# Mutating a nanobody against Azonexaceae lysozyme

Target, a lysozyme from Azonexaceae: MMIDSGGAAFLAAAIIRKHEGLRLAPYFCPAGKLTVGYGHVILPHEVDLRAGVTAEEAEALMLRDLAWALYAARDVGRVLAGGQAAALASLVFNIGPEAWRGSTIRRMVMAGDMAGAAAQFSRWNKAGGKVLPGLVARRADERHYFEGDLWIG

Starting nanobody, numbered sequentially along the chain: QVQLVESGGGLVQAGGSLTLSCVASGRTISNYDMGWFRQAPGKEREFVAAIFAGAGITNYADSVKGRFTISRDDAKNTVYLQMNSLKPEETAVYYCAAERPTPYKGSGRPFEYWGQGTQVTVSS

Structure prediction before any mutation:
């Protein structure tokens, strides 16, 4: 896989690979959705994905989903540092752009309240109505990158 | 906007059966993933069953596999939950839910649209 020269996308992909893991065969995620690869929910028209994916296909799906998640994460009316953009892109990849657009964390970022926004990561620790230790760990990791070095992403 | 109205709940003896219905309005549900969730007193809402848009793939919570069947009738804009061999611990409010398919898992967020719920009470 070629390294994304954008920095934020590269870091976000690393966070996603770490916390989503790779599953070549379809499975049902804790939220009850048919999923494959690095956490890609199989869409109705993606019939071929129901048979599973190669590692290369999983990577391509993840990068495609991430591109849109990163776009949504950056849609906040201000320039984000690379770690901030990466952390938010990883969060959006997990919770979905719609939940992101209605979130308190996005509103705080738009208002420039980065300390408040950082504190909001831990609110997103459930799937299927249950707190998951994996999500608790992921939110802490994402917060760490969000609060880290300020660099152009 | 999708509105969902559940019906078919009630009191049933342990070992009995019920069929829940969920009628949707506002939009056709053929392009929506549909699900049933339940919430017992003092507990968090939990997943019961889902039927996905397209090929009609289904998924069930382990606790109900083999006893519950989700189905859809797109012509009637309706989703059903057939519940057989009911147990007292399945007493709960049952909710119908709908969501547009999305490549994102939506962790920390339930389905986009919810009904008001229908009470199921299973007596011993």
């Amino acid at each position: 896989m070629m390294i994304d020269s954008g920095g934020a996308a590269f870091l976000a992909a690393a966070i996603i690979r770490k916390h989503e893991g790779l599953r070549l065969a379809p499975y049902f995620c804790p939220a009850g959705k048919l999923t494959v690869g690095y956490g890609h929910v199989i869409l109705p028209h993606e019939v071929d994905l129901r048979a599973g994916v190669t590692a290369e296909e999983a990577e391509a799906l993840m990068l495609r989903d991430l591109a849109w998640a990163l776009y949504a994460a950056r849609d906040v009316g201000r320039v984000l540092a690379g770690g901030q953009a990466a952390a938010l892109a990883s969060l959006v990849f997990n919770i979905g752009p719609e939940a992101w657009r209605g979130s308190t964390i996005r509103r705080m970022v738009m208002a420039g309240d980065m300390a408040g926004a950082a504190a909001q990561f831990s609110r997103w620790n459930k799937a299927g109505g249950k707190v998951l230790p994996g999500l608790v760990a992921r939110r802490a990791d994402e917060r760490h990158y969000f609060e880290g070095d300020l660099w152009i992403g | 906007q999708v509105q969902l109205v559940e019906s078919g709940g009630g009191l049933v003896q342990a070992g009995g059966s019920l069929t829940l219905s969920c009628v949707a309005s506002g939009r056709t549900i053929s392009n929506y993933d549909m699900g049933w969730f339940r919430q017992a007193p003092g507990k968090e809402r939990e997943f019961v069953a889902a039927i996905f848009a397209g090929a009609g793939i289904t998924n069930y919570a382990d606790s109900v596999k083999g006893r519950f069947t989700i189905s859809r009738d797109d012509a009637k804009n309706t989703v059903y939950l057939q519940m057989n061999s009911l147990k007292p611990e399945e007493t709960a409010v049952y909710y119908c839910a709908a969501e547009r398919p999305t490549p994102y898992k939506g962790s920390g967020r339930p389905f986009e649209y919810w009904g008001q719920g229908t009470q199921v009470t299973v007596s011993s």

All structures and effects on binding were computed, not measured, and reflect how a structure prediction model rated each interface.

## 1. Positions 54 and 101

Mutating the binder from G to F at position 54 and P to L at position 101 was predicted to be harmful. Binder P101 had rested against target P44, which binder G54 only grazed. The variant could not be placed reliably, so its contacts offered no explanation. The starting design remained the reference.

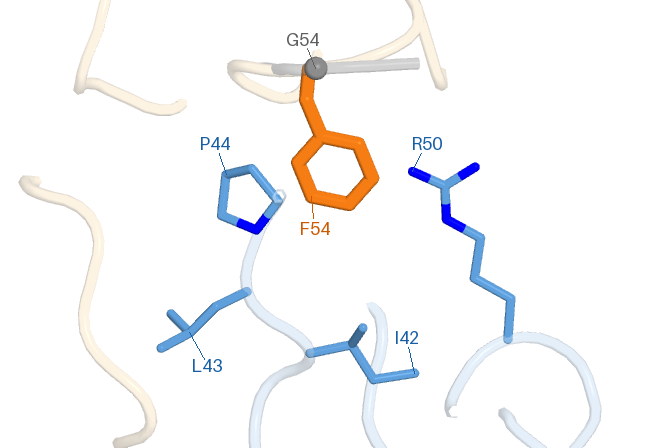
G to F at position 54 near target I42, P44 and R50, with the old side chain gray, the new one orange and target residues blue. The close-ups each come from a single predicted structure, whose polar contacts are dashed; some don't hold up in repeat predictions, and the text doesn't count them.

## 2. Positions 99 and 101

With E to Y at position 99 and P to L at position 101, computed binding went down. No dependable pose emerged, although neutral tyrosine could not have kept the salt bridge from binder E99 to target K33. Leucine 101 had now appeared in two losses, but never alone.

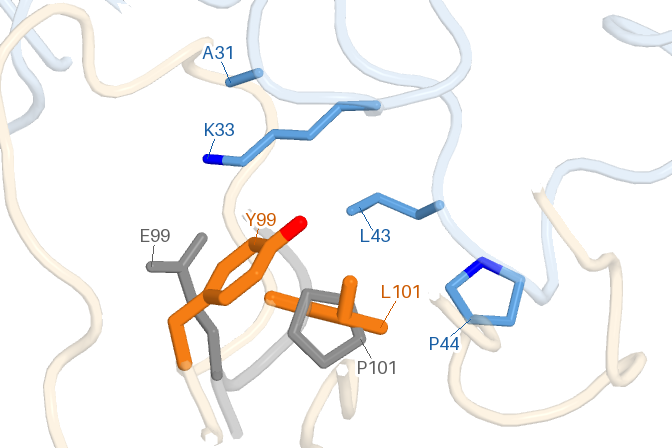
E to Y at position 99 and P to L at position 101, near target K33 and P44.

## 3. Positions 55 and 111

A to Y at position 55 and F to Y at position 111 gave a predicted gain. Binder A55 had scarcely reached target R50, whereas the larger tyrosine lay against target V47 and R50. Position 111 made no steady contact before or after, suggesting that the added packing mattered, though neither mutation was isolated. Both entered the reference.

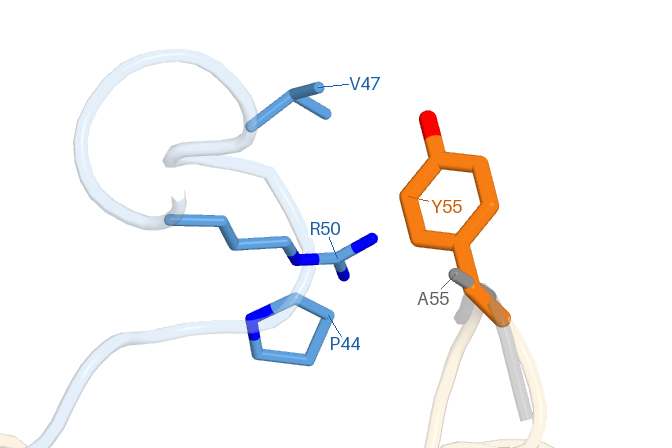
A to Y at position 55, beside target P44, V47 and R50.

## 4. Positions 106 and 112

G to F at position 106 with E to M at position 112 caused a large predicted loss. Binder G106 had formed a backbone hydrogen bond with target N94. Phenylalanine instead leaned on target K33, which lost its bonds to binder E99 and K105. Methionine removed a like-charge pairing with target E98, but any benefit was outweighed.

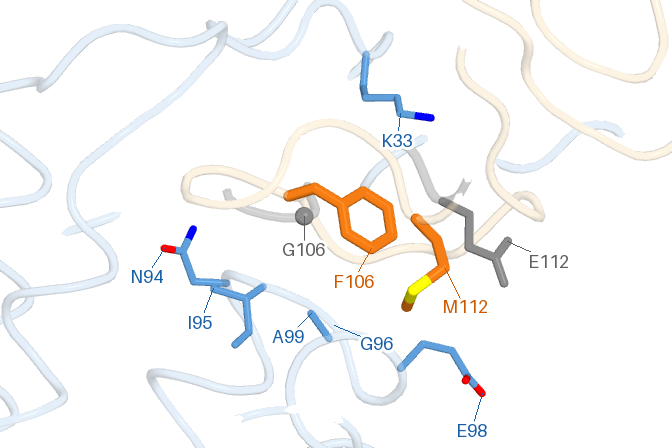
G to F at position 106 and E to M at position 112, near target K33, N94 and E98.

## 5. Positions 59 and 112

Predicted affinity decreased with N to W at position 59 and E to H at position 112. Tryptophan kept contact with target F28 but lost asparagine's hydrogen bond to the target G32 backbone. Histidine sat against target E98, and binder E99 lost its salt bridge.

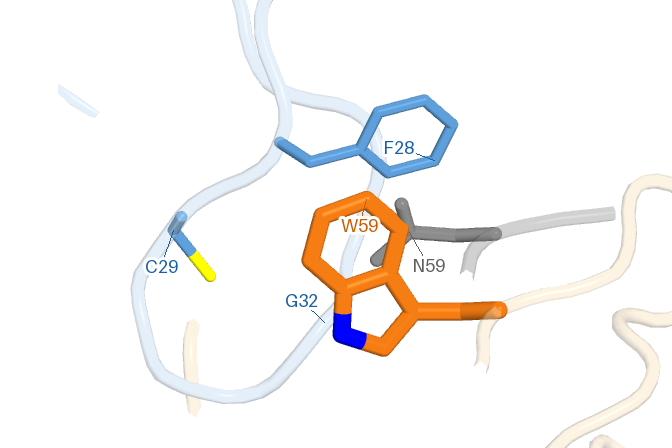
N to W at position 59, beside target F28, C29 and G32.

## 6. Positions 104 and 109

The variant with Y to W at position 104 and R to I at position 109 was inferior by the score. Tryptophan kept tyrosine's packing and reached target W68, but lacked the hydroxyl that had presumably bonded to the target D65 backbone. Isoleucine gave up arginine's contacts with target E98 and A99.

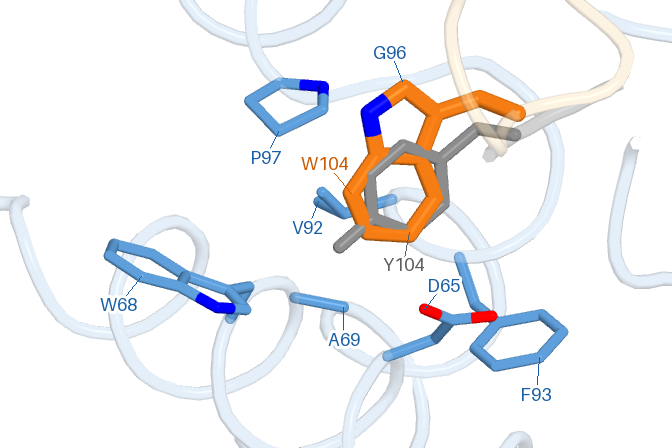
Y to W at position 104, among target D65, W68, F93 and P97.

## 7. Positions 53 and 102

A to R at position 53 and T to I at position 102 were together predicted to be very harmful. Both original residues had made only glancing contacts, alanine with target P44 and threonine with target K33, V41 and L43. The new pose was uncertain, leaving the cause open.

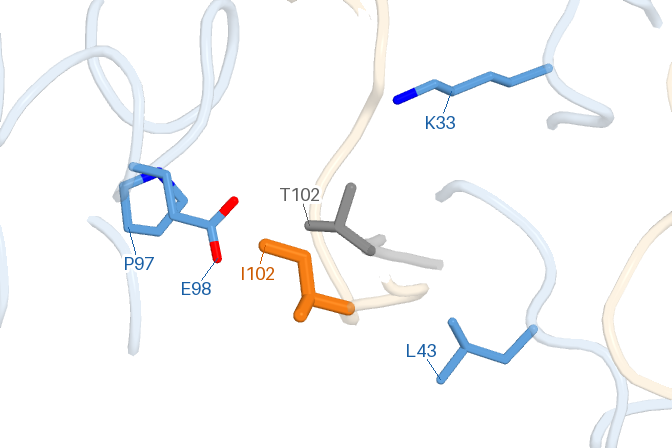
T to I at position 102, near target K33, L43, P97 and E98.

## 8. Position 54

G to I at position 54, alone, lowered computed binding. Isoleucine settled against target I42 and P44, where glycine had made little contact, so the contacts did not explain the loss.

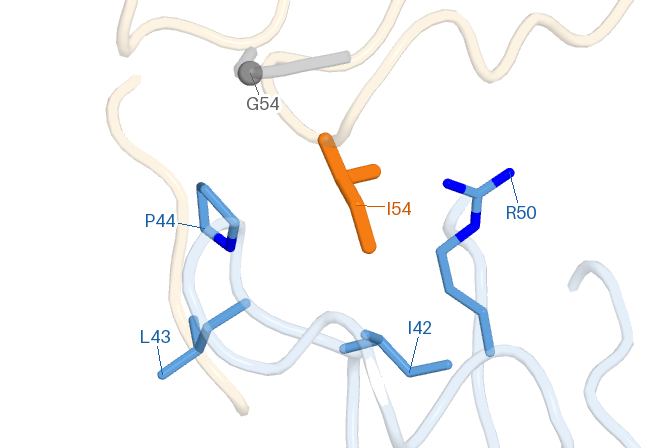
G to I at position 54, beside target I42, P44 and R50.

## 9. Positions 99 and 108

E to W at position 99 with G to D at position 108 sent computed binding sharply down. The reference had a salt bridge from binder E99 to target K33 and a backbone hydrogen bond from binder G108 to target K126. The variant had no trustworthy pose; losing either the charge at 99 or glycine's flexibility might have been responsible.

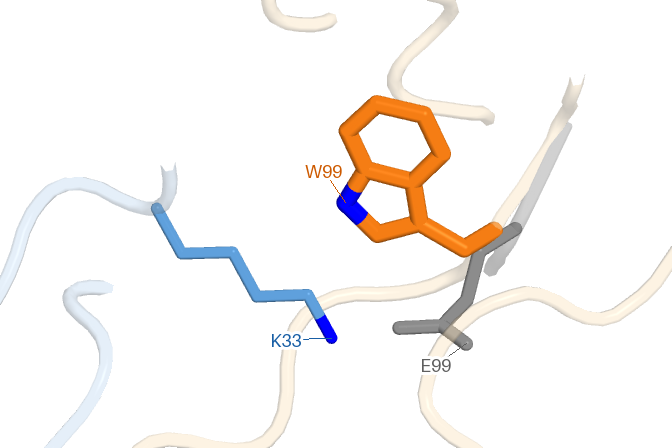
E to W at position 99 near target K33, with the variant laid onto the earlier pose.

## 10. Position 106

G to L at position 106 was predicted to be harmful. Leucine only brushed the target, and binder positions 106 and 107 both lost their backbone hydrogen bonds to target N94. As in variant 4, a side chain here probably kept the loop from approaching closely.

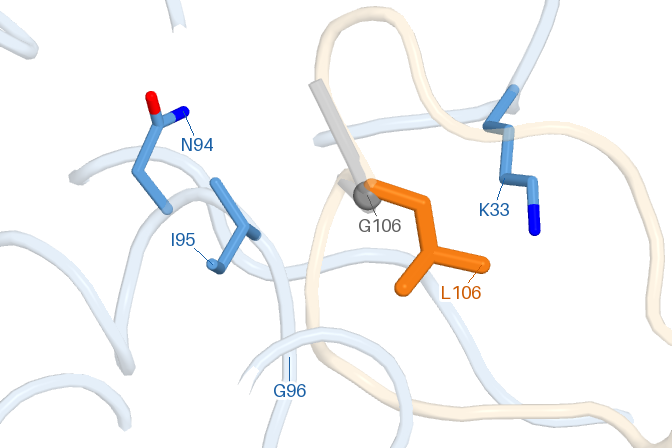
G to L at position 106, near target K33, N94, I95 and G96.

## 11. Position 59

N to Q at position 59 produced a large predicted loss. Glutamine, just one methylene longer, lost both the hydrogen bond to target G32 and the packing with target F28. Binder F52 and I57 also changed partners, suggesting that the extra length shifted this part of the interface.

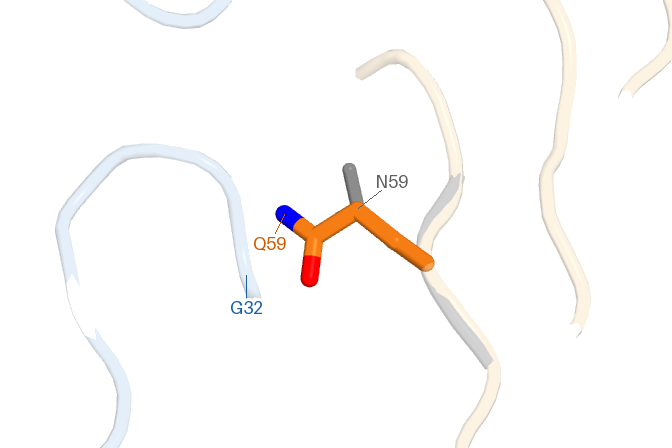
N to Q at position 59 near target G32, with the old binder laid onto the new pose.

## 12. Positions 52 and 57

Predicted affinity increased with F to L at position 52 and I to E at position 57. Glutamate turned a packing contact with target R50 into a salt bridge and also met target L34. Leucine made lighter contact than phenylalanine, while binder D33 gained a salt bridge to target K33. Better charge pairing plausibly outweighed hydrogen bonds lost at binder N59 and K105. Both mutations were carried forward.

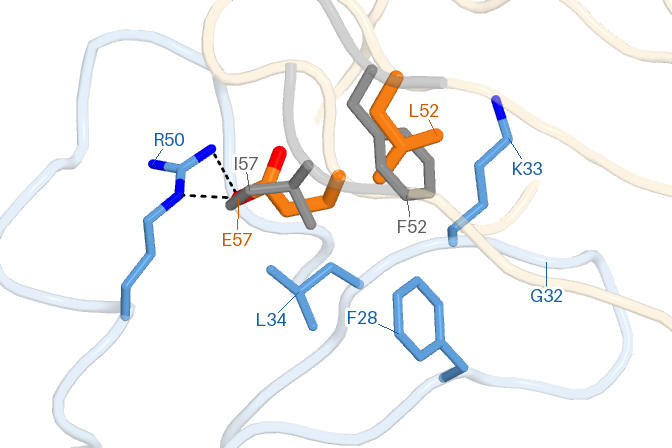
F to L at position 52 and I to E at position 57, near target F28, L34 and R50.

## 13. Positions 103 and 106

P to Y at position 103 plus G to W at position 106 was far inferior by the score. The original residues had made backbone hydrogen bonds to target V41 and N94, respectively. Two large rings may not have fitted there, though no reliable pose was available to check.

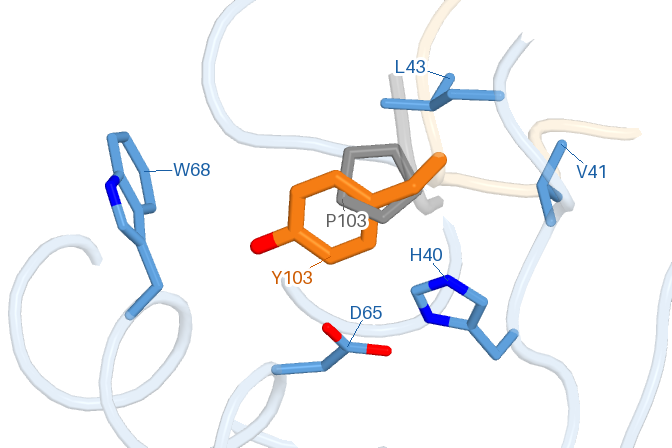
P to Y at position 103, among target H40, V41, L43 and D65.

## 14. Positions 103 and 104

With P to H at position 103 and Y to L at position 104, predicted affinity decreased steeply. Histidine preserved proline's contacts and added target H40, but leucine lost the hydrogen bond to target D65 and the contact with target F93. That pointed toward position 104, although losing proline's rigidity could also have contributed.

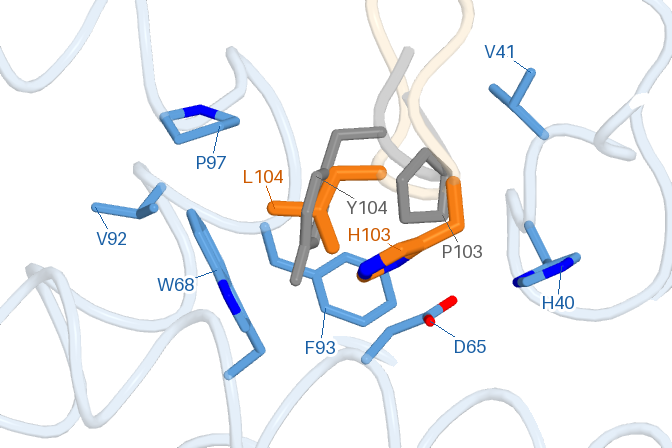
P to H at position 103 and Y to L at position 104, near target H40, D65 and F93.

## 15. Positions 54 and 107

G to I at position 54 combined with S to G at position 107 was predicted to be helpful. Isoleucine now touched target P44 and R50. Glycine kept the backbone bond to target N94 while dropping serine's additional hydrogen bond, and binder F47 and A50 gained contact with target G32. Since isoleucine alone had lost in variant 8, either glycine 107 or the intervening mutations at 52 and 57 may have made the difference. This variant became the reference.

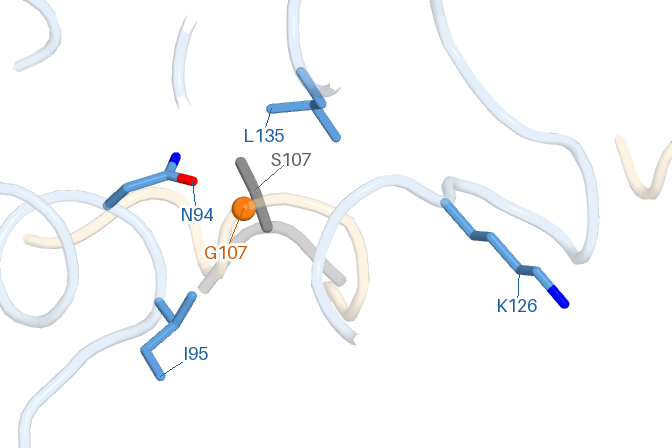
S to G at position 107, near target N94, K126 and L135.

## 16. Positions 59 and 101

N to L at position 59 and P to R at position 101 brought a large predicted loss. Asparagine had lain against target F28 and G32, and proline against target P44. The variant's placement was too uncertain to show which mutation mattered.

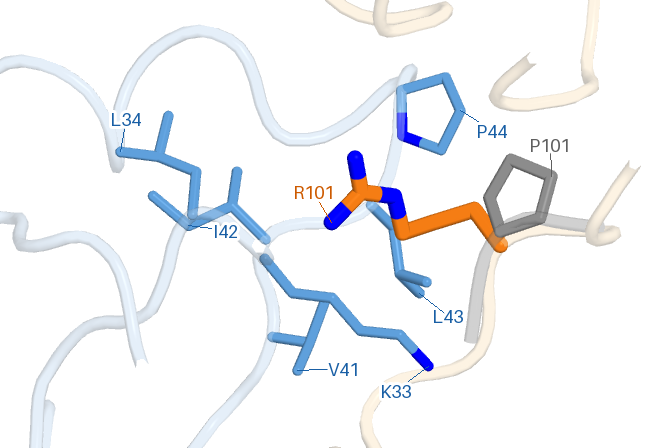
P to R at position 101, near target K33, L43 and P44.

## 17. Position 105

K to P at position 105 was predicted to be very harmful. Lysine's salt bridge to target E20 and packing with target G39 and V41 gave way to faint contacts. Binder P103 and Y104 each lost an interaction with target D65, suggesting that proline distorted the loop.

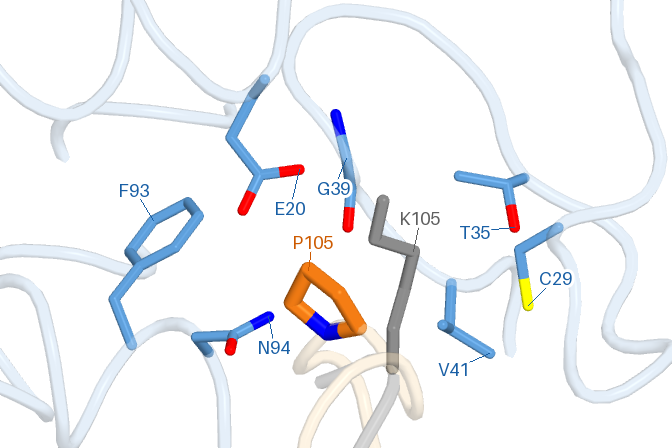
K to P at position 105, among target E20, G39, V41 and N94.

## 18. Position 105

K to S at position 105 raised computed binding. Serine also gave up the salt bridge to target E20, but hydrogen-bonded to the target N94 backbone and left its neighbours' contacts intact. Proline's penalty therefore probably came from its constrained backbone or inability to donate a hydrogen bond, rather than the missing charge. Serine was kept.

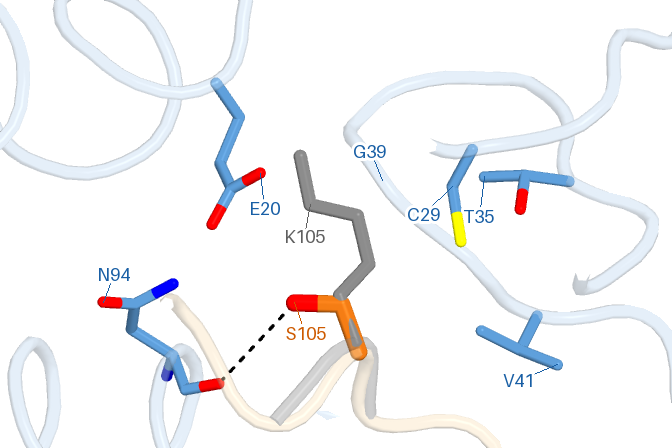
K to S at position 105, among target E20, G39, V41 and N94.

## The final design

Variant 18 was the best overall, far superior to the start by the score, with a confidently predicted interface. It carried binder mutations to L52, I54, Y55, E57, S105, G107 and Y111.

Final sequence: QVQLVESGGGLVQAGGSLTLSCVASGRTISNYDMGWFRQAPGKEREFVAAILAIYGETNYADSVKGRFTISRDDAKNTVYLQMNSLKPEETAVYYCAAERPTPYSGGGRPYEYWGQGTQVTVSS

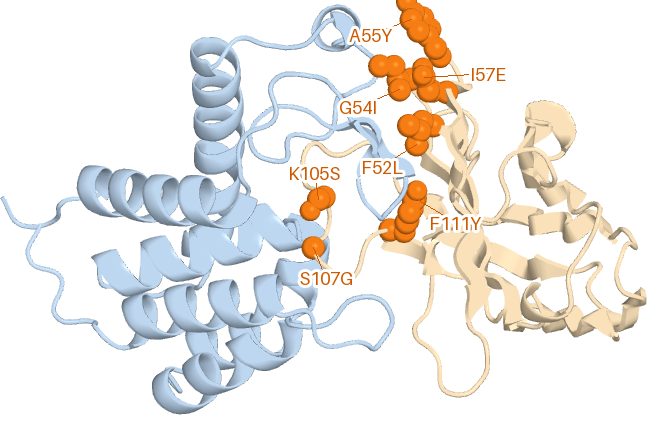
The final complex, with the target pale blue, the binder pale orange and side chains that differ from the start as orange spheres.

The predictions favored a close-fitting CDR3 loop: binder P103 bonded to the target V41 backbone, Y104 offering a ring and hydroxyl near target F93 and D65, and small residues at 105 to 107 hydrogen-bonding with target N94. They also favored acidic partners for the target's basic residues, with binder D33 and E99 facing K33 and binder E57 facing R50. Larger side chains at binder 54 and 55 covered target P44, V47 and R50, though isoleucine 54 was favored only in combination. The short amide of binder N59 suited target G32.

The predictions disfavored bulk at binder position 106, proline at 105, and every variant that replaced N59, E99, P101, P103 or Y104, although most of those replacements were tested only in pairs.